A threonine at the end of a target helix lies at the heart of this site, touched by both interface helices of a 77-residue minibinder. The target is an anti-sigma factor antagonist from Paenibacillaceae, or possibly one domain of it.

Target sequence: MKQQEKFQLRTETQEGRCLVFLSGELDLESASQLRAAMAPLVELADRELVLNLRDLKYIDSTGIGIFVSVLKARHAKQAPFAVEAIPPGIRKLFDMTGITPFLTKS

Starting binder: GNKARKAALRAEMAENKPIQQRILRAILEYESDDENEPEQQRLMGLYDPLAAIIIGLVRELDAILAEQARRGRPPDQ

Modelled complex:
Amino acid sequence: MKQQEKFQLRTETQEGRCLVFLSGELDLESASQLRAAMAPLVELADRELVLNLRDLKYIDSTGIGIFVSVLKARHAKQAPFAVEAIPPGIRKLFDMTGITPFLTKS
Amino acid sequence: GNKARKAALRAEMAENKPIQQRILRAILEYESDDENEPEQQRLMGLYDPLAAIIIGLVRELDAILAEQARRGRPPDQ
């Protein structure tokens, strides 16, 4: 069945980290939800901002563009930003659009 | 045929990946200055469409590979 999973996000605050769990499908229709949730979090320069993509099923160029915008905002603040638990299909898109080295720790 | 199309898709993806990485590095180099906001918007205008093209190429390649995997299996009946 071609049922699309609804995009959802959930935030957990841990010592030194702000962890954001993304699930479902991130595309043009859900982009505003992600932008709104990330806007206050990117300003918190005193902690690491981490996106967990374990349950993310789909991303398109709109979603990747949001990740670039977050990268830019965090880089301007010299604040740590990382992405973890990238599913293989999404990792492939990140690799081919060139964003992976900017999202992952070595 | 499909062999040629797969090779063309892989070549186009390989050609575009370093370009995307260079655009991203340039975007980050301009991050701290309001005078650079127009250039950052211009660089994002280059990155976003090329990212969309690349994602389309990846998905076309994946579809070809998935079809070939189905055809490469013996009939189970």

That threonine, Thr97, sits in a largely nonpolar target surface that includes Ile64, Val68, Leu93, Met96 and Phe102, flanked by Lys72 and Lys92. All structures and binding outcomes here are computational predictions, not measurements. Each step compares one mutation with the template, the best design so far.

## Step 1: Gln20

Binder glutamine 20, which rests against target Thr97 from the first helix, becomes histidine. The predicted outcome is a loss of affinity. Histidine still touches Thr97, but its rigid ring may fit less well than a flexible amide.

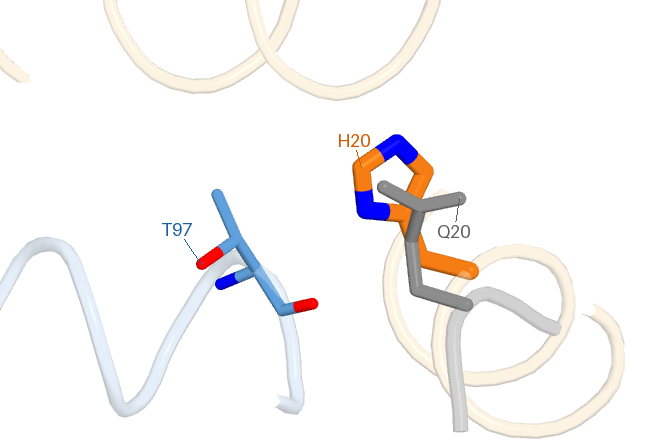
Glutamine 20 (gray) to histidine (orange), beside target Thr97 (blue). In every panel, a dashed line is a polar contact in that particular model; the discussion ignores those that don't recur across predictions.

## Step 2: Gln21

The binder's neighboring glutamine 21, lying on target Gly98, is shortened to asparagine. Neither template nor variant is predicted to be the better binder, so the template stays. Asparagine hydrogen-bonds to the Gly98 backbone, and binder Glu37 gains a salt bridge with target Lys72. These polar contacts may only repay the cost of displacing water.

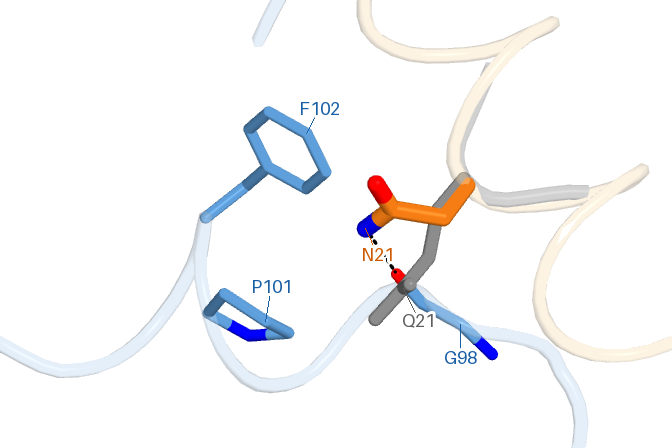
Glutamine 21 to asparagine, with target Gly98, Pro101 and Phe102.

## Step 3: Ile54

In the binder's second helix, Ile54 meets target Met96 and Thr97. Mutating isoleucine 54 to valine likely favors complex formation, and the variant becomes the template. Valine keeps both contacts with one carbon fewer, suggesting that space here is tight.

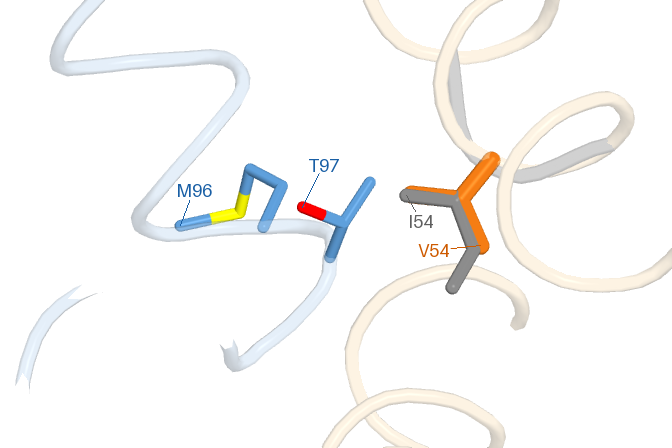
Isoleucine 54 to valine, with target Met96 and Thr97.

## Step 4: Asp62

Binder aspartate 62, salt-bridged to target Lys92 from the second helix, becomes glutamate. The computed verdict is neutral, and aspartate stays. The longer side chain only grazes Lys92, so the bridge appears dispensable, at least while an acid remains nearby.

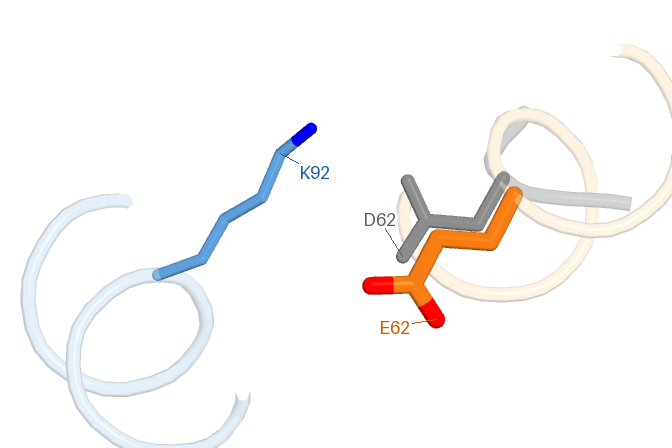
Aspartate 62 to glutamate, with target Lys92.

## Step 5: Ile55

Ile55, in the binder's second helix, nestles among target Asp60, Ser61, Ile64, Leu93 and Thr97. On changing isoleucine 55 to glutamine, predicted binding gets worse. Glutamine hydrogen-bonds to target Tyr58 and the backbone of Ile59 and Ser61, but leaves Ile64 and Thr97. Among other shifts, binder Arg59 loses its own bond to target Ile59. The new bonds probably cannot replace the nonpolar packing.

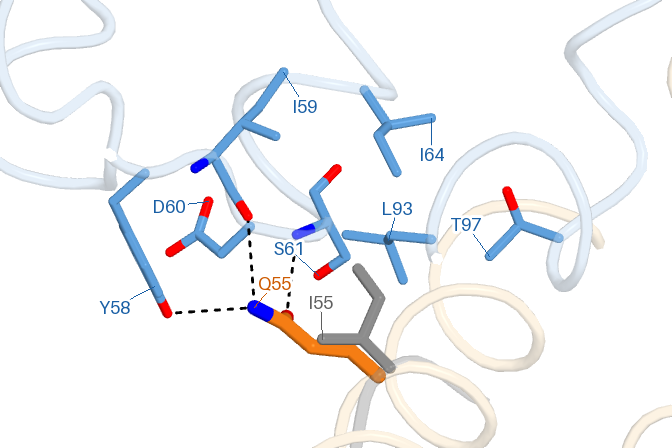
Isoleucine 55 to glutamine, with target Tyr58, Ile59, Ser61, Ile64 and Thr97.

## Step 6: Tyr30

Tyrosine 30, in a binder loop with no lasting target contact, becomes leucine. The prediction is a gain of affinity, and leucine is carried forward. Binder Leu30 and Ile27 both gain backbone hydrogen bonds with target Lys72, so the benefit may come from how the loop settles, more than from packing by leucine itself.

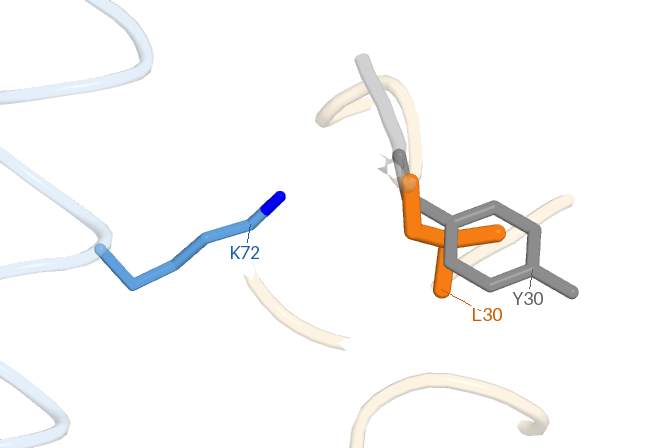
Tyrosine 30 to leucine, with target Lys72.

## Step 7: Val58

Valine 58 of the binder's second helix, touching target Lys92, Leu93 and Met96, becomes arginine. Of the two designs, the template is the better predicted binder. Arginine keeps the Leu93 and Met96 contacts but brings a positive charge close to Lys92, making repulsion a likely cause. The salt bridge from binder Asp62 is among the contacts lost.

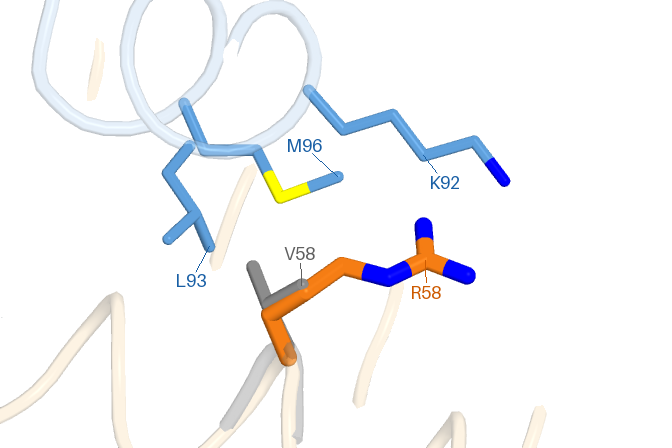
Valine 58 to arginine, with target Lys92, Leu93 and Met96.

## Step 8: Ala51

Ala51, in the same binder helix, sits against target Thr97. Mutating alanine 51 to tyrosine is predicted to strongly disfavor complex formation. Tyrosine reaches target Asp60, Ser61 and Ile64 and bonds to the Ile59 backbone. Some contacts form elsewhere, but binder Lys17, Leu24 and Ile27 all lose partners, suggesting that the bulky ring shifts the binder on the site.

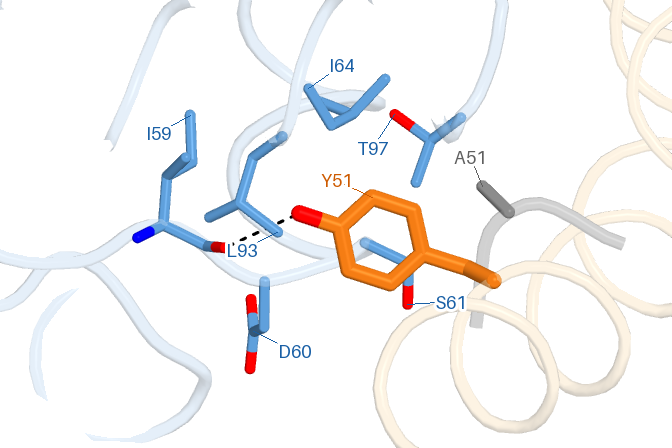
Alanine 51 to tyrosine, with target Ile59, Asp60, Ser61, Ile64 and Thr97.

## Step 9: Arg25

Binder arginine 25, which just brushes target Phe102 from the first helix, becomes valine. The modelled effect is neutral, and arginine is retained. Valine does lie against the ring, but this contact may be too peripheral to matter.

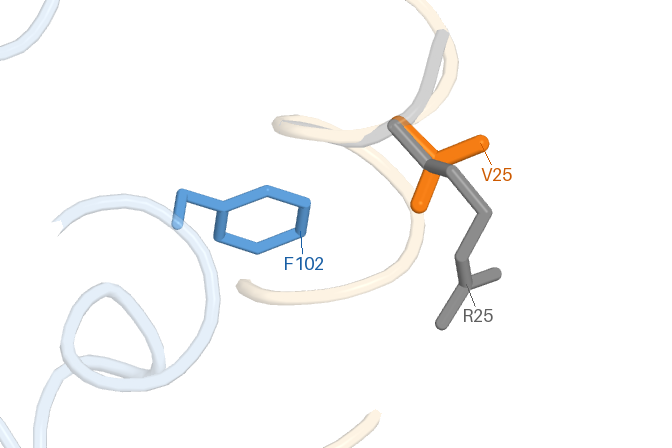
Arginine 25 to valine, with target Phe102.

## Step 10: Val54

Binder Val54 rests on target Met96 and Thr97. With the mutation of valine 54 to tyrosine, predicted binding gets far worse. Tyrosine loses Thr97 and scarcely reaches Met96, while binder Lys17 loses a hydrogen bond to the backbone of target Asp95. The ring is probably too large for the space.

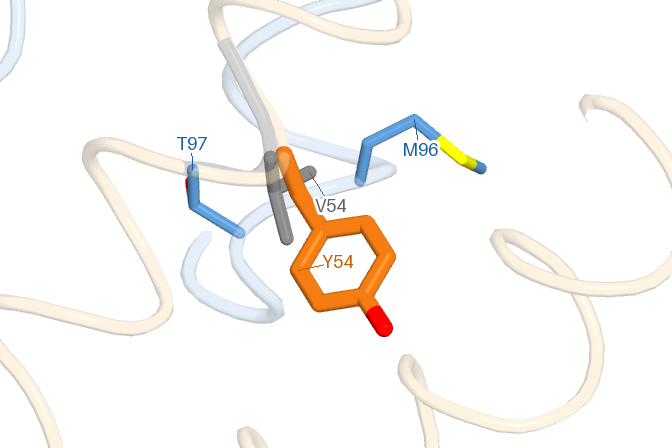
Valine 54 to tyrosine, with target Met96 and Thr97.

## Step 11: Gln21

Binder glutamine 21, against target Gly98, now becomes methionine. No change in affinity is predicted, and the template stands. Methionine makes the same contact. Taken with asparagine, this suggests a position fairly indifferent to polarity.

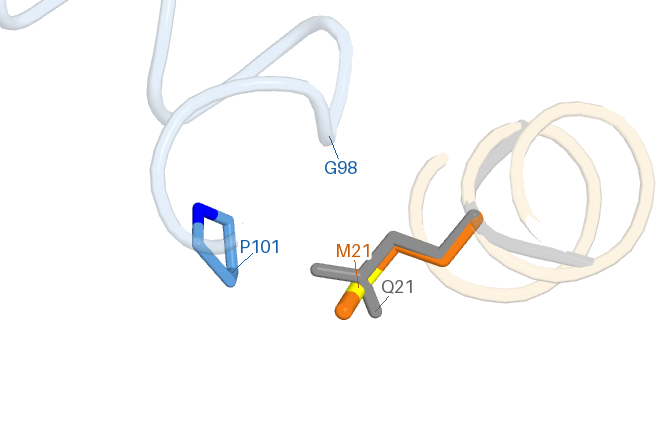
Glutamine 21 to methionine, with target Gly98 and Pro101.

## Step 12: Tyr47

Tyr47, in the binder's second helix, covers target Ile64 and Val68 and hydrogen-bonds to the Thr97 backbone. Between the template and the tyrosine 47 to aspartate variant, the template is expected to bind far better. The variant cannot be placed reliably on the target, so its contacts are unknown. A short, charged side chain presumably can neither cover the nonpolar patch nor reach that backbone.

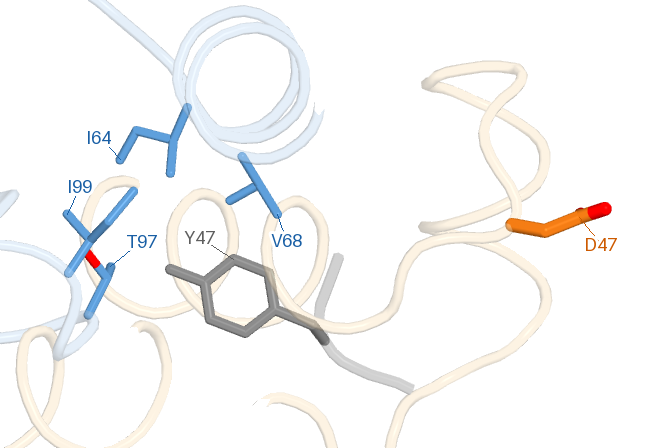
Tyrosine 47 to aspartate, overlaid on the template's pose, with target Ile64, Val68, Thr97 and Ile99.

## Step 13: Val54

Binder valine 54, in contact with target Met96 and Thr97, becomes threonine. This likely favors complex formation, and the variant is the new template. Both contacts persist, although binder Lys17 loses its bond to the backbone of target Asp95. Threonine keeps valine's compact, branched shape, and its hydroxyl may suit partly polar surroundings, but the contacts do not explain the gain.

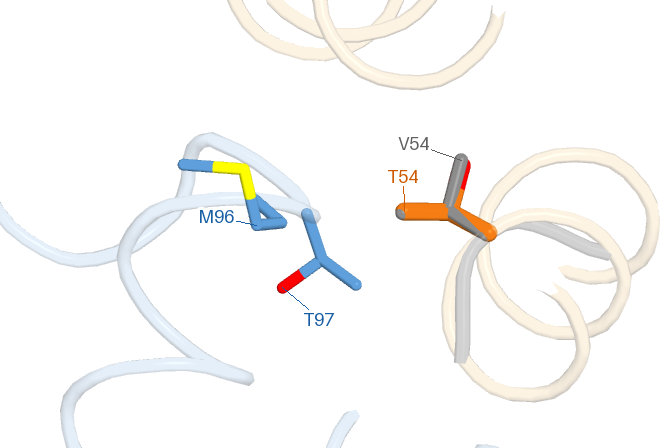
Valine 54 to threonine, with target Met96 and Thr97.

## Step 14: Arg25

In this template, binder Arg25 leans on target Phe102. For arginine 25 to valine, the computed verdict is again neutral, and arginine stays. Valine holds the same contact, so either side chain seems to offer the ring enough nonpolar surface.

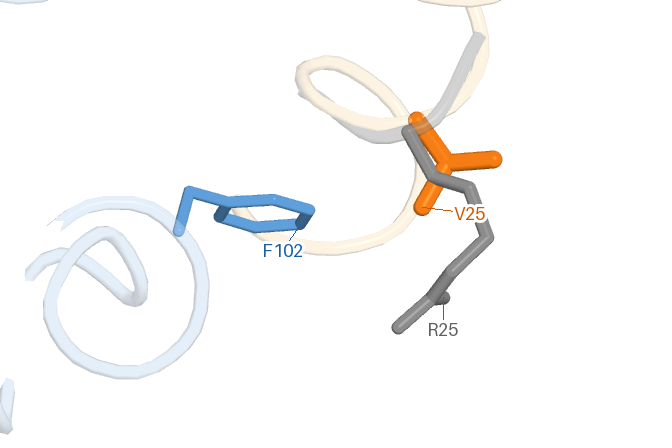
Arginine 25 to valine, beside target Phe102.

## Step 15: Asp62

Binder Asp62 pairs with target Lys92. On changing aspartate 62 to proline, modelled binding becomes much weaker. Proline makes no stable target contact, though binder Lys17 regains its bond to target Asp95. Since glutamate gives up the salt bridge at no predicted cost, the likelier cause is helix disruption by proline, which lacks a backbone amide hydrogen.

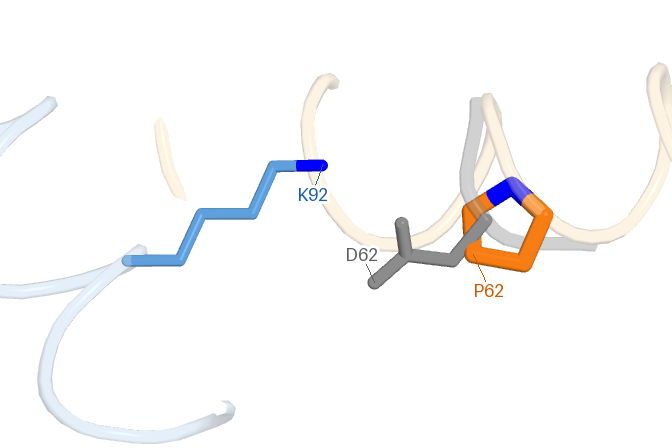
Aspartate 62 to proline, with target Lys92.

## Step 16: Lys17

Lysine 17 of the binder's first helix, alongside target Asp95, becomes arginine. Predicted affinity is essentially unchanged, and lysine is kept. Arginine touches target Met96 instead, apparently an even trade.

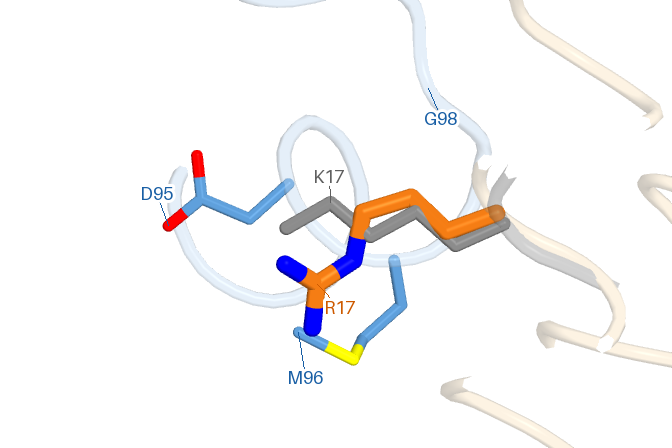
Lysine 17 to arginine, with target Asp95, Met96 and Gly98.

## Step 17: Lys17

Mutating binder lysine 17 to glutamate reverses the charge next to target Asp95. Neither design is predicted to bind better, so the template remains. Glutamate also moves to target Met96, and binder Gln21 picks up target Phe102. Charge at position 17 appears to matter little.

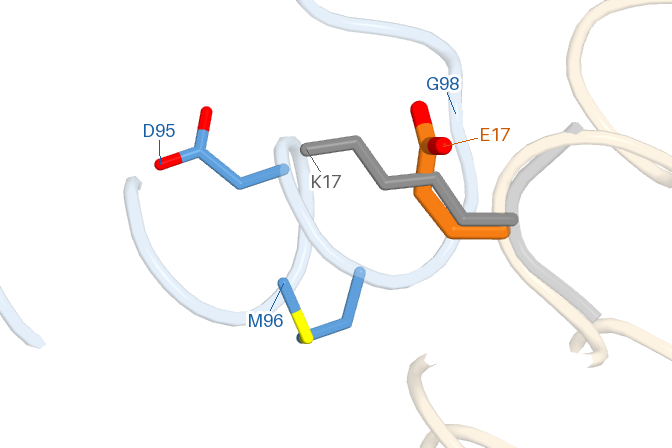
Lysine 17 to glutamate, with target Asp95, Met96 and Gly98.

## Step 18: Thr54

Binder threonine 54, against target Met96 and Thr97, returns to isoleucine. This likely disfavors complex formation. Isoleucine touches both residues, but binder Gln20 loses a hydrogen bond to the Met96 backbone and binder Ala51 parts from Thr97. The larger side chain may hold its neighbors away from the target.

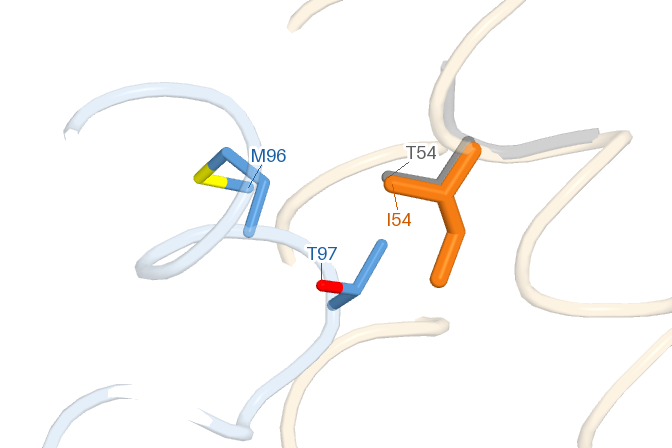
Threonine 54 to isoleucine, with target Met96 and Thr97.

## Step 19: Asp48

Asp48, in the binder's second helix, only skims target Ser61 and Gly65. With aspartate 48 to valine, predicted binding stays about where it is, and the mutation is not kept. Valine settles on Ser61, and binder Ile27, Leu28 and Met44 gain contacts with target Val68, Lys72 and Gly65, respectively. Why these bring no benefit is unclear.

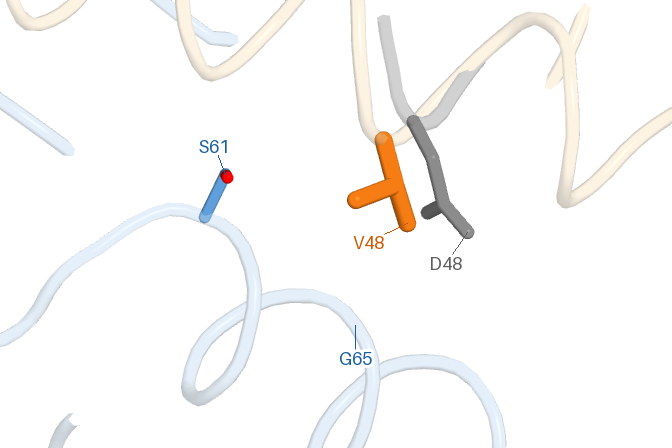
Aspartate 48 to valine, with target Ser61 and Gly65.

## What the predictions favor

The best design of the series comes from step 13: GNKARKAALRAEMAENKPIQQRILRAILELESDDENEPEQQRLMGLYDPLAAITIGLVRELDAILAEQARRGRPPDQ

It carries tyrosine 30 to leucine and isoleucine 54 to threonine. It is predicted to bind far better than the start, and its interface is modelled with confidence.

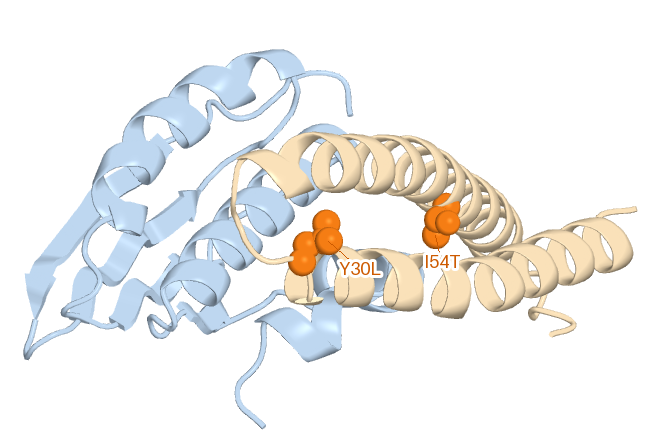
The final complex, with the target pale blue, the binder pale orange and binder Leu30 and Thr54 as orange spheres.

The predictions favor a second binder helix that fits closely around target Thr97 and its nonpolar neighbors. On that helix, they favor tyrosine at 47 for packing and a hydrogen bond to the target backbone, a small residue at 51, and a compact branched one at 54, where threonine leads valine and valine leads isoleucine. Nonpolar side chains suit 55 and 58. In the binder's loop near target Lys72, leucine at 30 is preferred to tyrosine.

On the binder's first helix, glutamine at 20 is preferred to histidine, while Leu24 and Leu28 cover the surface around target Phe102, though their importance is untested. Binder positions 17, 21, 25 and 48 tolerate the mutations tried, and 62 accepts either acid. The predictions argue against bulky rings at 51 and 54, a short acid at 47, a polar amide at 55, a positive charge at 58 and proline at 62. Across this site, they reward a close fit more consistently than added contacts.